The target is a DUF721 domain-containing protein from Acidobacteriota.

Target sequence: MMKRAAAGLEKIVSDALGRTPATEAPLLAWPLACGTLVAQRTRPLECAQGVLRVEVPNAGWRAELETLAPQYVAIINRYVRETVRRIEFVVGRAKPE

Starting binder sequence: PEKSRRSIRRKRRAIFLFQDLLKSFRRFLREFEELIEELEKELPPSDPRRARVIADLREEKEEAAKFFLDFLSHLLKRILSRR

All structures and binding effects described here are predicted by computation, and none is measured in a laboratory.

## Mutant 1: Phe28 and Arg83

The binder receives leucine in place of Phe28, which lies against the target's Ala5, Gly8, Leu9 and Ile12, and glutamate in place of Arg83, near the like-charged target Arg43. The pair is computed to be unfavorable. Glu83 forms a salt bridge with Arg43, but the leucine reaches only Leu9 and Ile12, and the lost coverage may outweigh the better charge pairing.

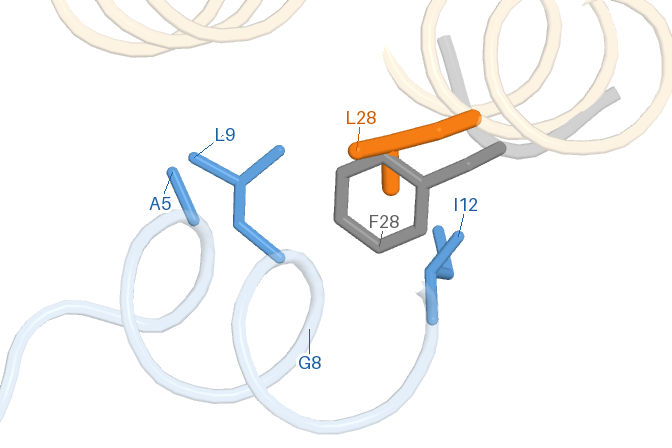
Leucine in place of Phe28 beside target Ala5, Gly8, Leu9 and Ile12, with the old side chain gray, the new one orange and target residues blue. Throughout, dashed lines are the polar contacts of just the one model drawn; the text counts only contacts that most of the models share.

## Mutant 2: His74

Tyrosine is tried in place of His74, which rests on the target's Pro31 from the binder's second helix. The calculation favors this mutant, and it becomes the incumbent. Tyr74 keeps Pro31 and adds target Ala39, probably because the larger ring spans more of this nonpolar surface.

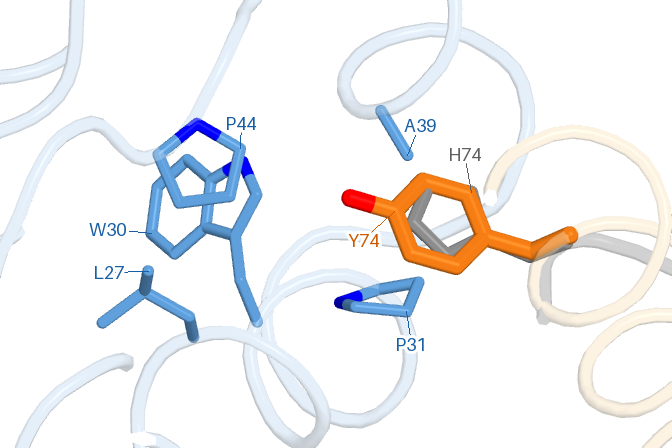
Tyrosine in place of His74, with target Pro31 and Ala39.

## Mutant 3: Phe25, Glu60, Tyr74 and Arg78

Leucine takes the place of Phe25, which touches target Leu9, and glutamine that of Glu60, which hydrogen-bonds to the target's Ala5 backbone. Phenylalanine replaces Tyr74, on target Pro31 and Ala39, and isoleucine replaces Arg78, which grazes target Leu27, Leu28 and Pro44.

The mutant is predicted to bind far worse. Phe74 preserves the tyrosine's contacts and Ile78 still brushes Leu28, but Leu25 loses Leu9 and Gln60 switches to the target's Met2 backbone. A loosened hold on the target's N-terminal helix is a plausible cause.

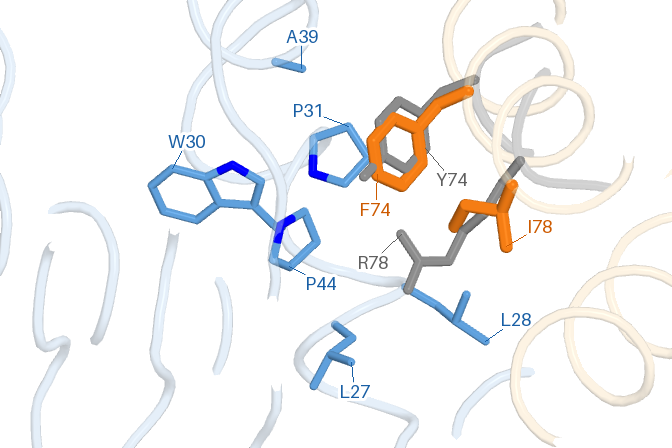
Phenylalanine in place of Tyr74 and isoleucine in place of Arg78, with target Leu28, Pro31 and Ala39.

## Mutant 4: Ile36 and Phe71

This mutant has valine in place of Ile36, off the interface, and tryptophan in place of Phe71, which meets target Val13, Pro31 and Leu32. The computed effect is neutral, so the incumbent stays. Trp71 trades Pro31 for target Leu17 and hydrogen-bonds to the target's Leu28 backbone. Contacts lost by binder Arg13 and Leu21 may offset this.

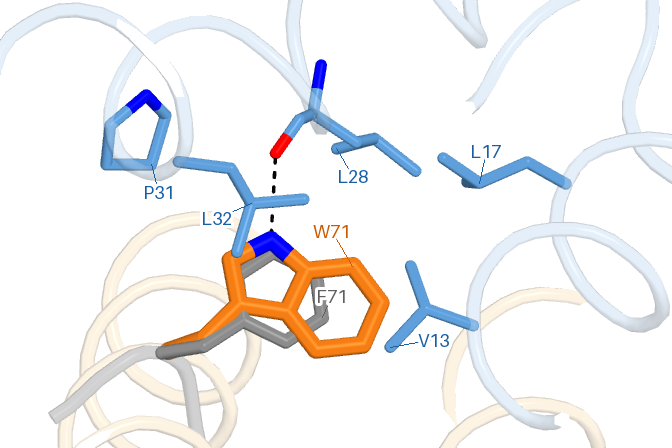
Tryptophan in place of Phe71, with target Val13, Leu17, Leu28, Pro31 and Leu32.

## Mutant 5: Leu29 and Phe32

Tryptophan goes in place of Leu29, which has no lasting target contact, and lysine in place of Phe32, which leans on target Arg4 and Ala5. The calculation disfavors the pair. Neither new residue engages the target, and the binder shifts. Lysine may be repelled by the target's Lys3 and Arg4, or the bulky tryptophan may disturb the binder's own packing.

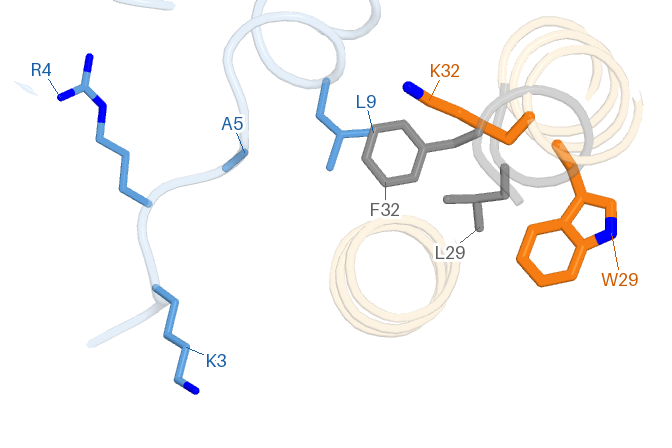
Lysine in place of Phe32 and tryptophan in place of Leu29, with target Lys3, Arg4 and Ala5.

## Mutant 6: Ser24, Phe28, Phe68 and Arg78

The mutations are isoleucine in place of Ser24, methionine in place of Phe28, tryptophan in place of Phe68 and leucine in place of Arg78. The first three old residues cover the target's helix between Ala5 and Val13, while Arg78 skims target Leu27, Leu28 and Pro44.

The combination is computed to be strongly unfavorable, and no reliable bound arrangement emerges. Reshaping several neighbors at once may spoil the fit, but there are no contacts to confirm it.

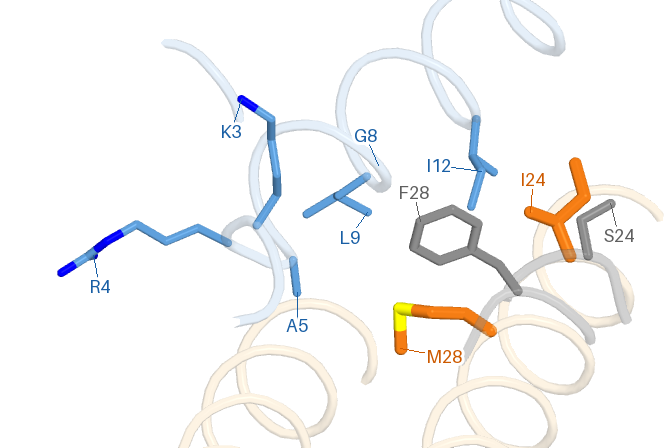
Methionine in place of Phe28 and isoleucine in place of Ser24, with target Ala5, Gly8, Leu9 and Ile12.

## Mutant 7: Phe25

Tyrosine stands in place of Phe25, the first-helix ring that touches target Leu9. Predicted binding is far worse. Tyr25 no longer holds the target. Only a hydroxyl has been added, which suggests that this site lacks either the room or a hydrogen-bond partner for it.

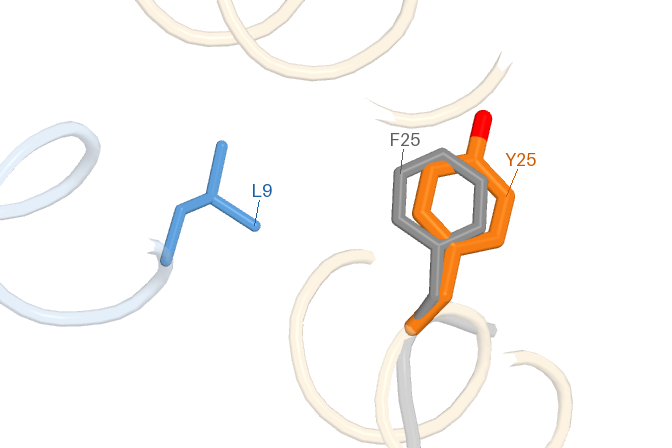
Tyrosine in place of Phe25, with target Leu9.

## Mutant 8: Ala14, Lys23, Leu57 and Ala65

The binder takes leucine in place of Ala14, glutamate in place of Lys23, tyrosine in place of Leu57 and serine in place of Ala65. Of the old residues, only Ala65 even grazes the target, at Leu9.

The set is computed to be favorable and becomes the incumbent. Leu14 reaches target Leu28, Ser65 still grazes Leu9, and the other two make no persistent contact. The new hydrophobic pairing is a likely contributor, though no mutant isolates it.

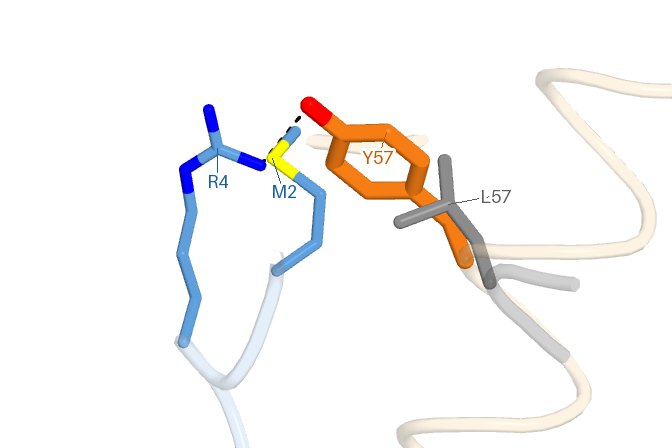
Tyrosine in place of Leu57, with target Met2 and Arg4.

## Mutant 9: Phe32

Leucine is put in place of Phe32, the ring against target Arg4 and Ala5. Predicted binding is essentially unchanged, and the incumbent stands. Leu32 of the binder gives up those contacts, while Phe25 slides from target Leu9 to Ile12 and Val13. The ring thus seems dispensable, and its loss alone probably does not explain mutant 5.

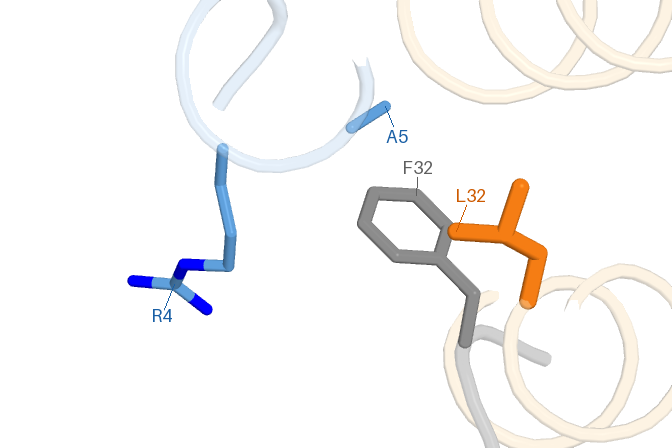
Leucine in place of Phe32, with target Arg4 and Ala5.

## Mutant 10: Asp20

Here tyrosine appears in place of Asp20, the salt-bridge partner of target Arg19. The calculation is indifferent, and aspartate stays. Tyr20 hydrogen-bonds to Arg19 and lies against target Ala16, apparently an even exchange for the charge pair.

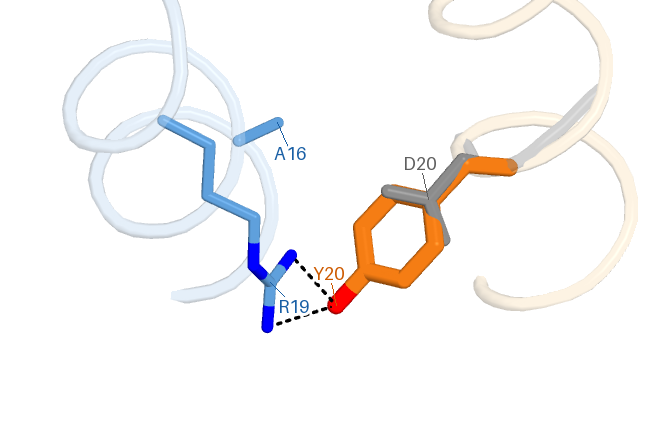
Tyrosine in place of Asp20, with target Ala16 and Arg19.

## Mutant 11: Asp70

Asparagine is placed at the position of Asp70, which only skims target Thr36. The mutation is computed to be neutral and is not kept. Asn70 stays just as marginal, so charge seems to matter little here.

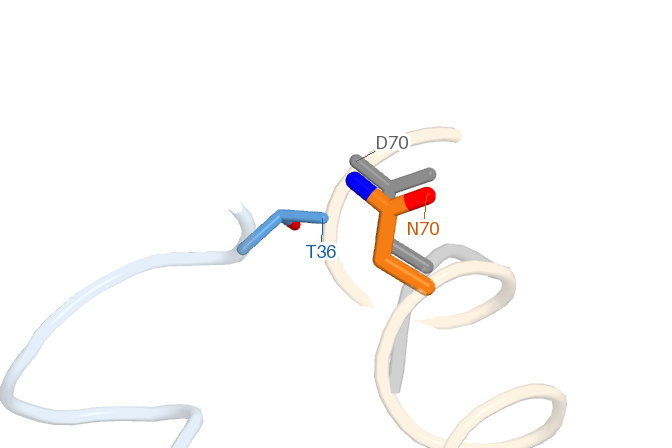
Asparagine in place of Asp70, with target Thr36.

## Mutant 12: Arg10 and Phe71

This mutant combines alanine in place of Arg10, which has no stable target contact in the incumbent, with tryptophan in place of Phe71, on target Val13, Pro31 and Leu32. It is predicted to bind better and takes over as incumbent.

Ala10 brushes target Glu24. Trp71 again reaches target Leu17 and bonds to the Leu28 backbone, using an indole NH that phenylalanine lacks. Because the same contacts accompany no gain in mutant 4, the benefit may depend on Ala10 or on the mutations inherited from mutant 8.

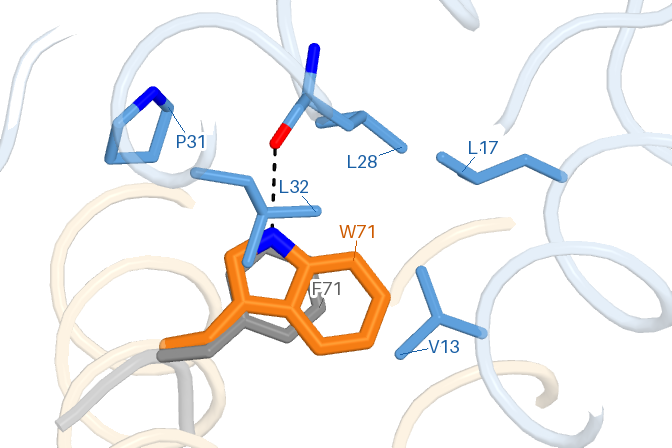
Tryptophan in place of Phe71, with target Val13, Leu17, Leu28, Pro31 and Leu32.

## Mutant 13: Trp71 and Arg83

Isoleucine comes in place of Trp71, which touches target Val13, Leu17 and Leu32 and bonds to the Leu28 backbone, and tyrosine in place of Arg83, near target Arg43. The calculation strongly disfavors the pair and finds no dependable binding position. Phenylalanine and tryptophan both serve at position 71, so isoleucine may be too small, although Tyr83 could share the blame.

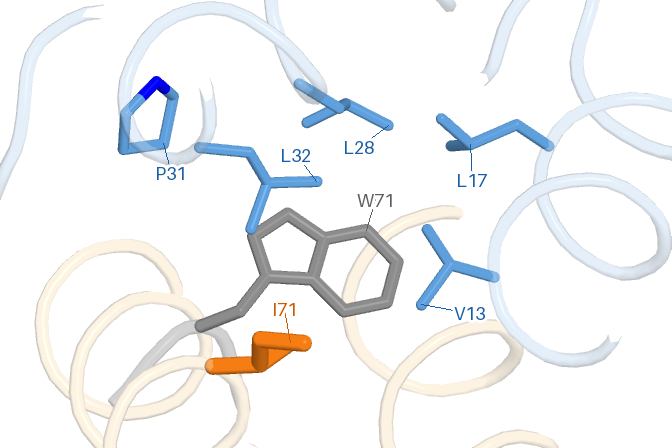
Isoleucine in place of Trp71, with target Val13, Leu17, Leu28 and Leu32.

## Mutant 14: Asp20 and Phe67

The binder carries glutamate in place of Asp20, now only just reaching target Arg19, and histidine in place of Phe67, which rests on target Leu32. This pair is favored by the calculation and becomes the incumbent. Glu20 restores the salt bridge, plausibly through its longer reach, while His67 lets go of Leu32. Binder Phe28 also regains target Ile12, and neither mutation can be credited alone.

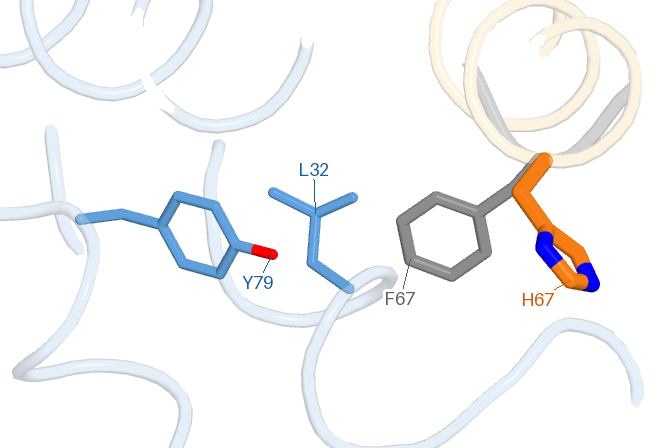
Histidine in place of Phe67, with target Leu32 and Tyr79.

## Mutant 15: Leu17 and Phe28

Alanine goes in place of the binder's Leu17, on target Ala16, and tyrosine in place of Phe28, on target Ala5, Gly8, Leu9 and Ile12. The mutant is predicted to bind worse. Tyr28 hydrogen-bonds to the Ala5 backbone but leaves Ile12, and Ala17 loses Ala16. Binder Arg13 and Leu14 also disengage, so one polar bond apparently cannot repay the loosening of the first helix.

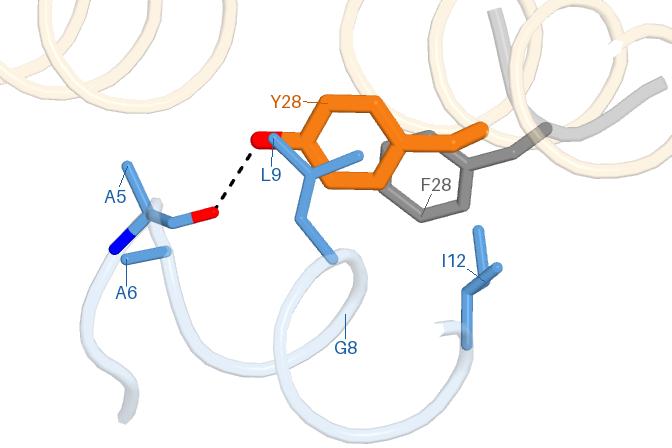
Tyrosine in place of Phe28, with target Ala5, Gly8, Leu9 and Ile12.

## Mutant 16: Leu35 and Arg83

Isoleucine is tried in place of Leu35, which touches target Lys3, and glutamine in place of Arg83, near target Arg43. The computed result is about level, and the incumbent remains. Ile35 moves to target Met2 and Gln83 makes no lasting contact. Any relief of charge repulsion may be small, or offset as binder Phe28 loses target Gly8 and Ile12.

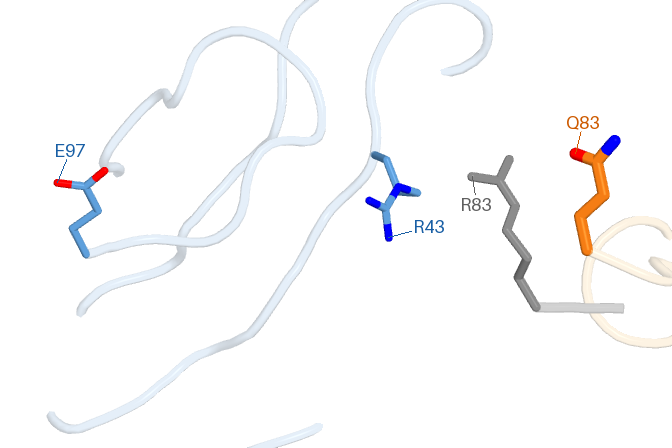
Glutamine in place of Arg83, with target Arg43 and Glu97.

## The resulting binder

The best design is mutant 14, predicted to bind far better than the start, with a confidently modelled interface. It carries Ala10, Leu14, Glu20, Glu23, Tyr57, Ser65, His67, Trp71 and Tyr74.

Final binder sequence: PEKSRRSIRAKRRLIFLFQELLESFRRFLREFEELIEELEKELPPSDPRRARVIADYREEKEEASKHFLDWLSYLLKRILSRR

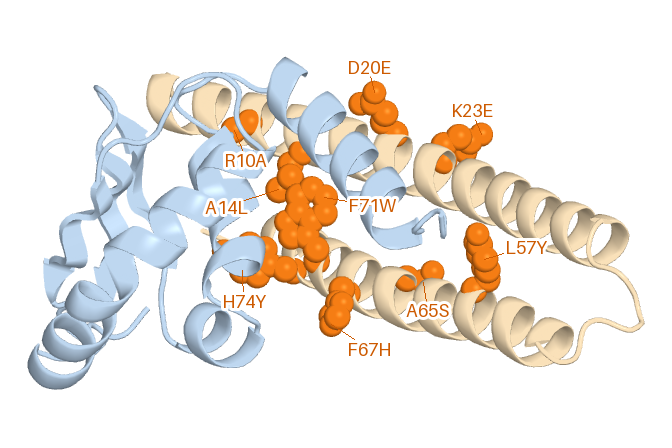
The whole final complex, with the target pale blue, the binder pale orange and side chains that differ from the start as orange spheres.

The predictions favor nonpolar rings against the target's N-terminal helix, supplied by binder Phe25, Phe28 and Phe68. Position 25 is especially sensitive, and every mutant replacing Phe28 is disfavored, though always alongside other mutations. Binder Leu17 and Leu21 extend this surface to target Ala16.

Around target Leu28, Pro31, Leu32 and Ala39, the calculation prefers a large aromatic residue at binder position 71 and tyrosine at 74, flanked by leucines at 14 and 75. At the edges, binder Arg13 and Glu20 pair with target Glu24 and Arg19, while Tyr57 and Glu60 hydrogen-bond to the target's N-terminal backbone.

Positions 20, 32 and 70 tolerate some change. The predictions argue against adding a hydroxyl to Phe25, shrinking the central rings, or trading nonpolar coverage for an isolated hydrogen bond or salt bridge.